The target was a bacterial clan AA aspartic protease, and the binder was an antibody Fv.

Target sequence: MIHGNVFGLQAQINLIICLSEPANIEIECVVDTGFEGFLTLPPVVITELGLPYIARIDANLADNSSIGVNVHLATILWQGIEREVAVLAMGSRPLIGTALLADYHLSIDFCDGGTVIVDDIL

Starting Fv: VH: QVQLVQSGAEVKKPGASVKVSCKAFGYTGDDFNYHWVRQAPGQGLEWVGWIEVDDGSTRYAQKFQGRVTMTRDTSISTAYMELSRLRSDDTAVYYCARRRLYLPTYGVSWGQGTMVTVSS VL: DIQMTQSPSSVSASVGDRVTIACQASQYVSTSLNWYQQRPGKAPQLLIYAASFLQSGVPSRFSGSGSGTDFTLTINSLQPEDFATYYCQQRHNRPYTFGGGTKLEIK

Predicted structure:
């Protein structure tokens, strides 16, 4: 079970990115059910963490526009387990998408300090 | 790699205001926030508030609401905390601490502290 | 606001001892709990984040545990440089509040 909170009507949860160098890093992410990928990180963060490049793709934004973005590889702790995930180099804040939420139950109380829970389905 | 340098010690009378500065050297984008934390002599840490550099959003601890104003000047990479209507129990070392908005443990830096003494 | 309560407020110990410091939150904070070390006259330094993860450069004799409302910091085989004040801080919900501190003194 992963637990987070609502701030400014945004559902936020924290992830750990597993790195050998410099060290594991905690990131604050916004849950975005309109994003179909795993994770986005701002490009400057990807550069600072040295995440390996794997591809370049066209990504569709919520306003139906598209942009070319670099894709990188990260290992994260998800539900207590290490997972390798694709990370899109885009945006000004980390986003968690539906590819990471797949097969989990998400509940959100949309009030300041409201509870965010990602838990097993049944 | 980031160093935070705070303004020098201040001695103020009750009822006055103080403005403490915190200047960042090194990487100085707008994806940071600054927390202000104070410590009265011989006492623990007390959170005063924070400011986000990118949009200037602030949140203050309730006991300081109406007396504290936090601002920033992105052109000189400096955050400010102003405390008004000073009382003797505002005597403390005031620290600034900077972190990325979404990387709470990466590149965390603290200033050296600013002693503010409020005495008649 | 979430109130953080530390115990004990001070502890006396000798080099080589094992010390455990407790922190209790007034509300559920998941694992969003940091520990800081502060030496006299210095700014605090982050020691542990997310209840149990060591910050880069922190010796492995430090460990953290807990979730929900009850947390502990453990120092195994105390060293002379470990005599300082330790603070917990919750980061579950803003504002991010601190505990009252635990002063670790040489016996």
């Amino acid at each position: 079970m992963i637990h987070g909170n609502v701030f400014g009507l945004q559902a936020q949860i924290n992830l750990i990115i597993c790195l050998s160098e410099p060290a594991n890093i905690e990131i604050e992410c916004v849950v975005d059910t309109g994003f179909e990928g795993f994770l986005t990180l701002p490009p400057v963060v990807i550069t600072e963490l040295g995440l390996p490049y794997i591809a370049r793709i066209d990504a569709n934004l919520a306003d139906n526009s598209s942009i070319g973005v670099n894709v990188h590889l990260a290992t994260i702790l998800w539900q207590g387990i290490e997972r390798e995930v694709a990370v899109l180099a885009m945006g000004s804040r980390p986003l968690i998408g539906t590819a990471l939420l797949a097969d989990y139950h998400l509940s959100i109380d949309f009030c300041d300090g409201g509870t965010v829970i990602v838990d097993d389905i049944l | 790699q980031v160093q935070l340098v705070q303004s020098g010690a201040e001695v103020k009378k009750p009822g006055a205001s103080v403005k403490v500065s915190c200047k960042a050297f090194g990487y100085t984008g707008d994806d940071f926030n600054y927390h202000w934390v104070r410590q009265a002599p011989g006492q623990g840490l007390e959170w005063v508030g924070w400011i986000e550099v990118d949009d200037g959003s602030t949140r203050y601890a309730q006991k300081f609401q109406g007396r504290v104003t936090m601002t920033r000047d992105t052109s000189i990479s400096t955050a400010y905390m102003e405390l008004s209507r000073l009382r003797s129990d505002d005597t403390a070392v005031y620290y600034c601490a900077r972190r990325r908005l979404y990387l709470p443990t990466y590149g965390v830096s603290w200033g050296q502290g600013t002693m503010v003494t409020v005495s008649s | 606001d979430i109130q953080m309560t530390q115990s004990p407020s001070s502890v006396s110990a000798s080099v080589g001892d094992r010390v455990t410091i407790a922190c209790q939150a007034s509300q559920y904070v998941s694992t969003s709990l940091n520990w800081y070390q502060q030496r006299p006259g210095k700014a605090p330094q982050l020691l542990i984040y997310a209840a149990s993860f060591l910050q880069s450069g922190v010796p492995s004799r430090f460990s953290g545990s807990g979730s929900g409302t009850d947390f502990t910091l453990t120092i195994n085989s105390l060293q002379p440089e470990d005599f300082a004040t330790y603070y917990c801080q919750q980061r579950h919900n803003r504002p991010y509040t601190f505990g009252g501190g635990t002063k670790l003194e040489i016996k």

The site centred on the target strand I25–E28, with a helix bearing V45 and E48 to one side and a strand bearing H3, N5 and F7 to the other. Binder residues are labelled heavy or light and numbered sequentially along each chain; unlabelled residues belong to the target. All structures and binding outcomes were computed predictions, not experimental measurements.

## Mutant 1

Heavy T105N produced tighter predicted binding than the starting Fv. In CDR-H3, threonine had only grazed I25 and E26, whereas asparagine hydrogen-bonded to the backbone of N24 and E26. Its longer amide side chain presumably reached backbone groups that threonine could not. This mutant became the running best.

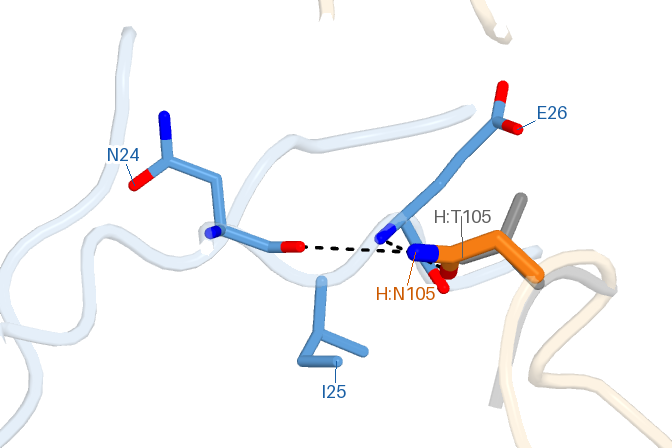
Heavy T105N beside N24, I25 and E26, with the old side chain gray, the new one orange and target residues blue. In every panel, a dashed line is a polar contact in that particular model; the description keeps to bonds found in a majority of the models.

## Mutant 2

Once heavy Y106M and light Y96W were made, the modelled interaction stayed much as in the running best. Methionine kept tyrosine's contact with I25 and added L49, suggesting that either hydrophobic side chain served. Light position 96 made no lasting target contact in either form. Neither replacement was kept.

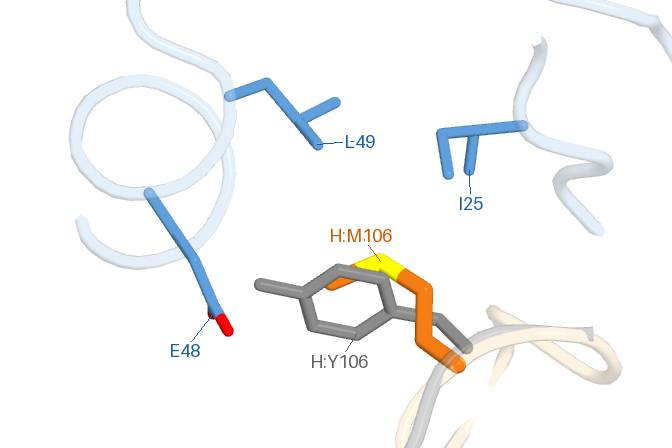
Heavy Y106M with I25, E48 and L49.

## Mutant 3

For the light F53L mutant, predicted binding deteriorated. The CDR-L2 phenylalanine had rested against I16, N24 and L77, but leucine reached only I16. Although heavy Y102 gained contacts with P42 and V45, these apparently did not compensate for the broad ring. Phenylalanine was retained.

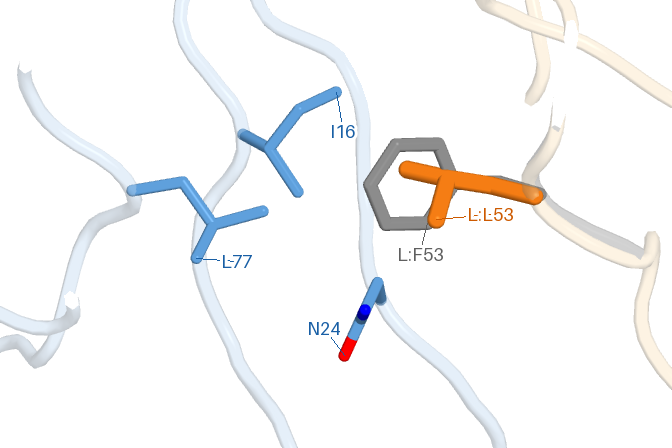
Light F53L with I16, N24 and L77.

## Mutant 4

Heavy Y102W with heavy L103K produced far weaker predicted binding. In CDR-H3, tyrosine had paired its backbone with that of E28 and leaned on R93 and P94, while leucine met I27 and V45. The mutant could not be placed reliably and was dropped. A charge against that hydrophobic patch was a plausible cause, as was tryptophan's bulk.

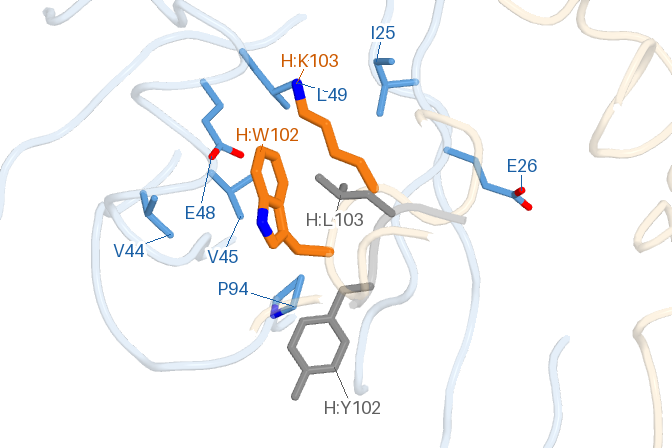
Heavy Y102W and L103K laid onto the earlier pose, with I25, E26, V44, V45, E48, L49 and P94.

## Mutant 5

Once heavy Y102T and light R91H were made, the modelled interaction was severely undermined. No dependable arrangement emerged, and the pair was discarded. Threonine lacked the ring that had covered R93 and P94, and the shorter, mostly neutral histidine was unlikely to preserve arginine's salt bridge to E28. Either loss could have mattered.

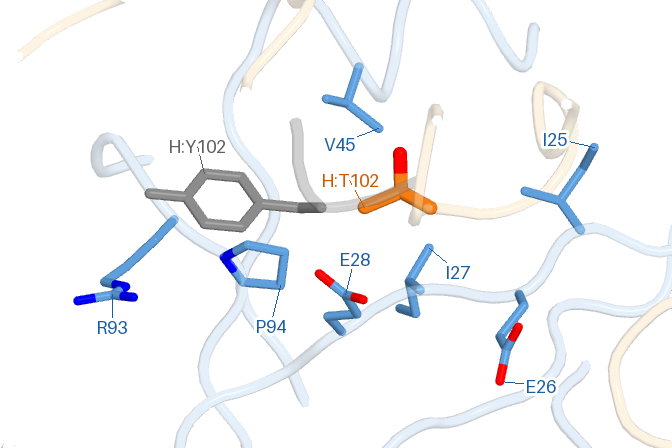
Heavy Y102T laid onto the earlier pose, with I25–E28, V45, R93 and P94.

## Mutant 6

For the light Y96F mutant, predicted binding persisted essentially unchanged. Neither ring at this CDR-L3 position engaged the target consistently, so the hydroxyl appeared dispensable. The running best stood.

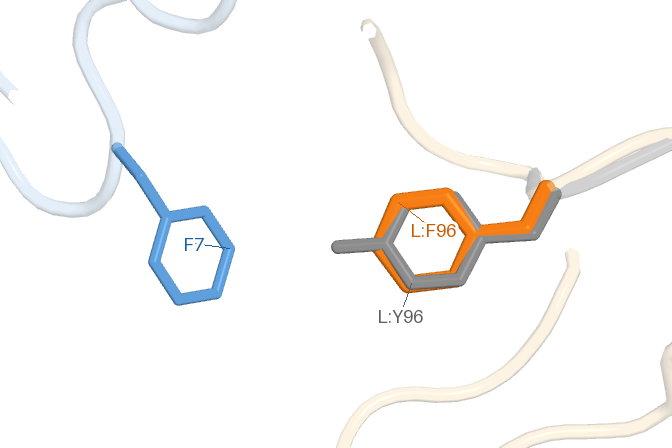
Light Y96F with F7.

## Mutant 7

Light H92F produced little change in computed binding. Histidine had touched and hydrogen-bonded to N5; phenylalanine lay against H3 and G4 and bonded to N5 through its backbone. The exchange seemed roughly even and was not adopted at this step.

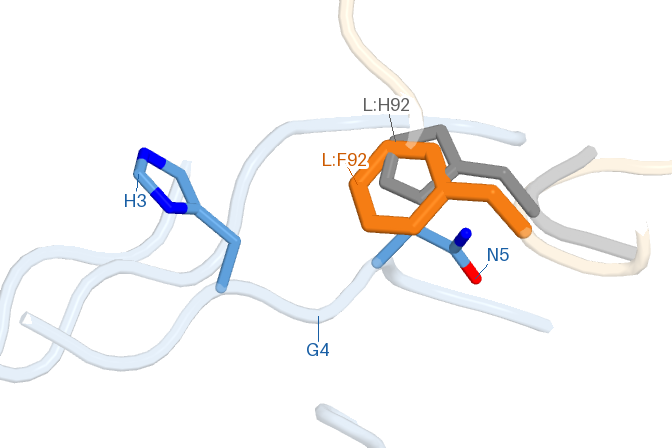
Light H92F with H3, G4 and N5.

## Mutant 8

Once heavy Y102F and heavy N105G were made, the predicted interaction was greatly weakened. The mutant's placement was uncertain, and it was set aside. Glycine removed the amide that had bonded to N24 and E26 and may have loosened the loop, although the lost tyrosine hydroxyl could also have contributed.

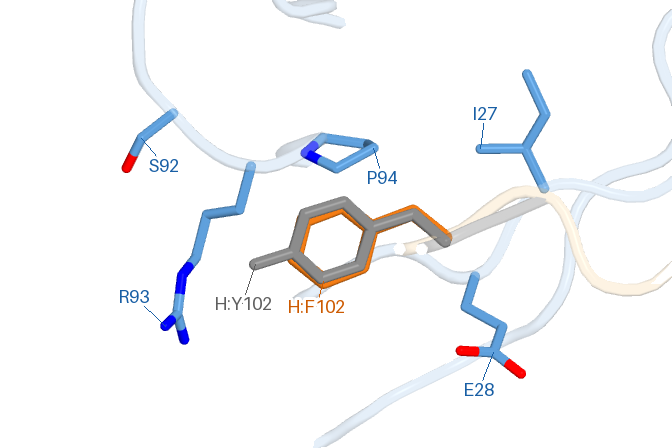
Heavy Y102F with I27, E28, S92, R93 and P94.

## Mutant 9

For heavy Y106R with light R94W, predicted binding remained about level. The new arginine kept the I25 contact and formed a salt bridge with E48, while tryptophan took over the contact with F7. Heavy L103 and heavy N105 also closed on I25, but light H92 lost its hydrogen bond to N5. Gains and losses may have cancelled, and neither replacement was kept.

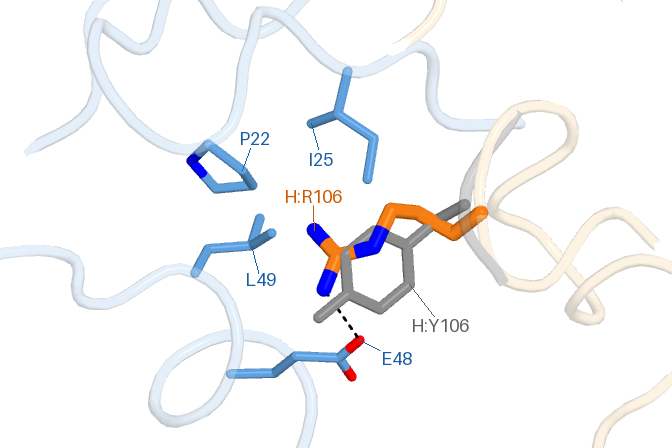
Heavy Y106R with P22, I25, E48 and L49.

## Mutant 10

Heavy R99S with light R94Y produced tighter predicted binding. Heavy R99 had only brushed E28, and serine made no persistent contact. Light Y94 met F7, as arginine had, perhaps with a better fit between rings. Elsewhere, heavy L103 gained I25 and light R91 lost its salt bridge to E28. The contacts did not single out either replacement, and both entered the running best.

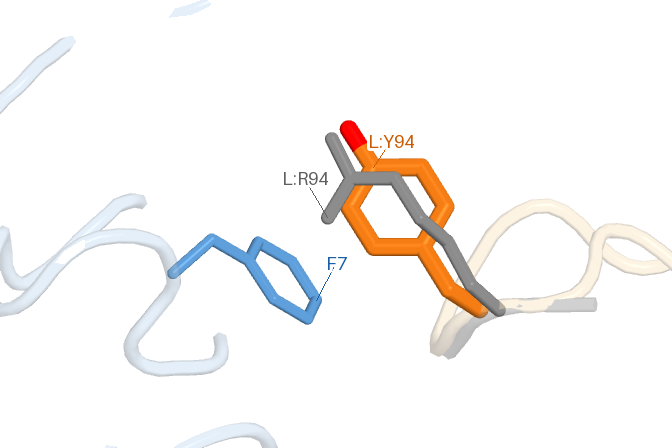
Light R94Y with F7.

## Mutant 11

Once light S30Q and light Y94M were made, the modelled interaction was sharply undermined. In CDR-L1, serine had scarcely reached H3, whereas glutamine contacted I2 and H3 and bonded to the H3 backbone. Methionine still touched F7. The cost may have come from the lost ring or from light Y28 losing its hydrogen bond to H3, but the contacts did not explain its size. Both replacements were rejected.

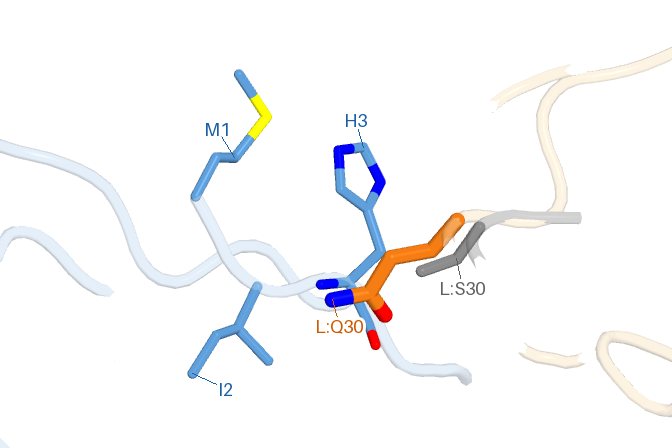
Light S30Q with M1, I2 and H3.

## Mutant 12

For heavy P104L with light H92F, predicted binding improved. Leucine kept proline's contacts with E26 and E28 and added a backbone-to-backbone hydrogen bond with E26, plausibly using the amide hydrogen that proline lacks. Phenylalanine exchanged histidine's hydrogen bond to N5 for packing along H3, G4 and N5. Light H92F alone had been neutral, which pointed toward the leucine, though that comparison used an earlier background. Both were carried forward.

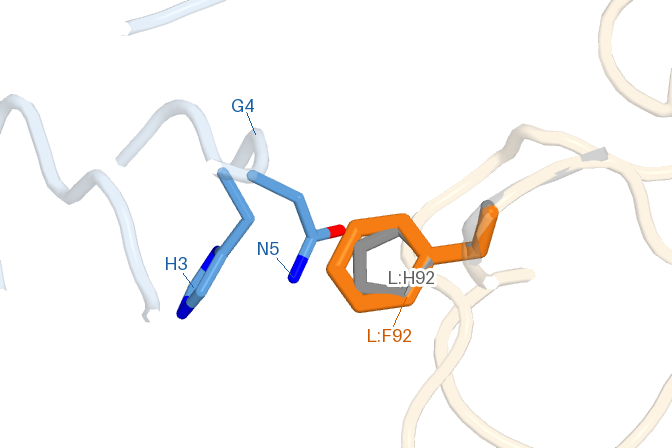
Light H92F with H3, G4 and N5.

## Mutant 13

Heavy R59Y with heavy L104D produced much weaker computed binding. No trustworthy complex was obtained, and the running best stood. Tyrosine could not reproduce the CDR-H2 salt bridge to D112, and aspartate put a negative charge where leucine had met E26 and E28. Lost attraction and added repulsion were both plausible.

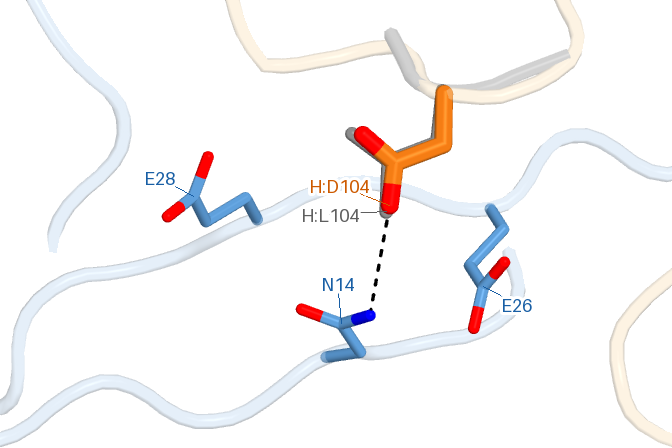
Heavy L104D with N14, E26 and E28.

## Mutant 14

Once light S30R and light F53Y were made, the predicted interaction was greatly weakened. Arginine pressed against H3, which serine had only skimmed, and light F92 lost H3 and G4. Tyrosine retained I16 and N24 but lost L77. Crowding near H3 or a hydroxyl beside a hydrophobic surface may have been responsible. Neither replacement was kept.

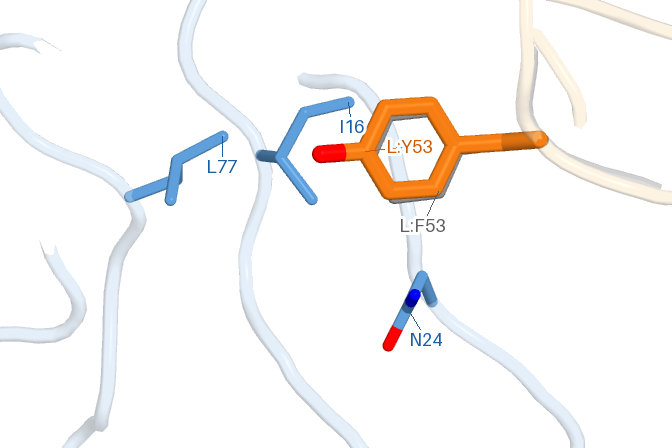
Light F53Y with I16, N24 and L77.

## Mutant 15

For heavy D30N with heavy F32Y, predicted binding persisted about unchanged. These CDR-H1 positions had no stable target contact before or after, which probably explained their tolerance. The running best was retained.

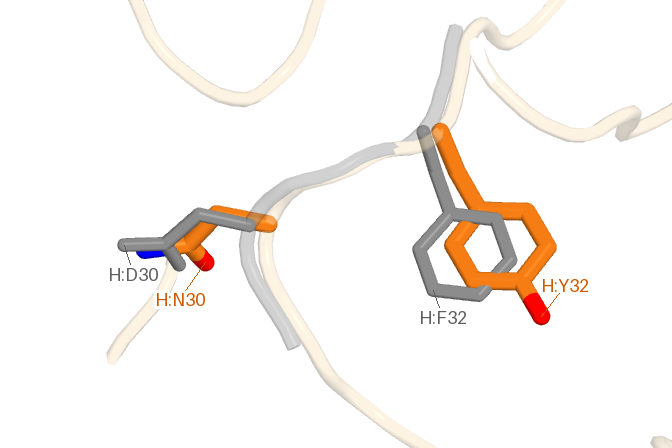
Heavy D30N and F32Y, with no target residue close enough to be drawn.

## Mutant 16

Heavy L104K with light F53K produced far weaker predicted binding. The mutant had no reliable orientation and was discarded. Lysine might have complemented E26 and E28 in place of heavy L104, but the light-chain lysine substituted a charge for the ring covering I16, N24 and L77. Their effects could not be separated.

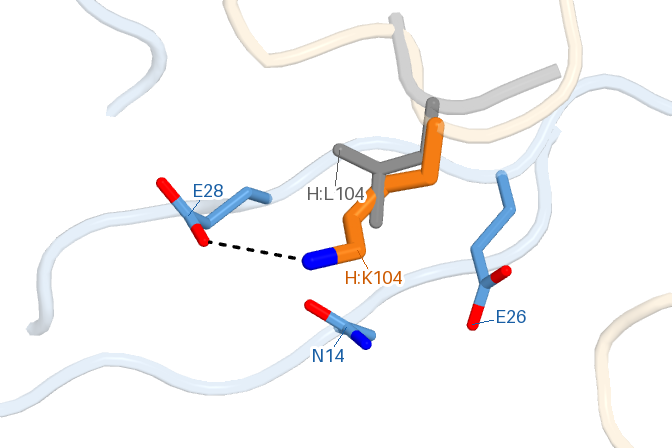
Heavy L104K with N14, E26 and E28.

## Final design and target preferences

Mutant 12 was the overall best, with far better predicted binding than the start. It carried heavy R99S, P104L and T105N, and light H92F and R94Y.

Final Fv: VH: QVQLVQSGAEVKKPGASVKVSCKAFGYTGDDFNYHWVRQAPGQGLEWVGWIEVDDGSTRYAQKFQGRVTMTRDTSISTAYMELSRLRSDDTAVYYCARSRLYLLNYGVSWGQGTMVTVSS VL: DIQMTQSPSSVSASVGDRVTIACQASQYVSTSLNWYQQRPGKAPQLLIYAASFLQSGVPSRFSGSGSGTDFTLTINSLQPEDFATYYCQQRFNYPYTFGGGTKLEIK

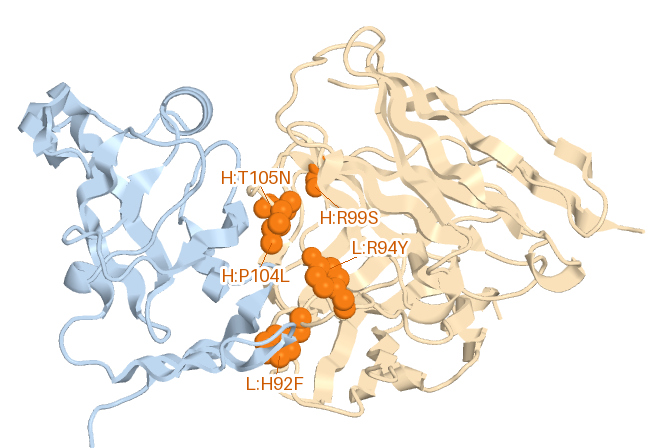
The final complex, with the target pale blue, the binder pale orange and side chains differing from the start as orange spheres.

The predictions favored a CDR-H3 that hydrogen-bonded to the target backbone from N24 to E28, through the backbones of heavy Y102 and heavy L104 and the amide of heavy N105. Hydrophobic heavy L103 covered I25, I27 and V45, while heavy R59 and heavy R100 formed salt bridges with D112 and E48, respectively. Aromatic rings completed the interface: light F53 on I16 and L77, light Y49 on E26, light Y94 on F7, and light Y28 and light F92 around H3. Heavy positions 30, 32 and 106 and light position 96 appeared tolerant.

The predictions disfavored leucine at light 53. On the less certain evidence of paired replacements, they also disfavored tyrosine or lysine there, charges at heavy 103 or 104, long side chains at light 30, and the loss of heavy Y102 or heavy N105.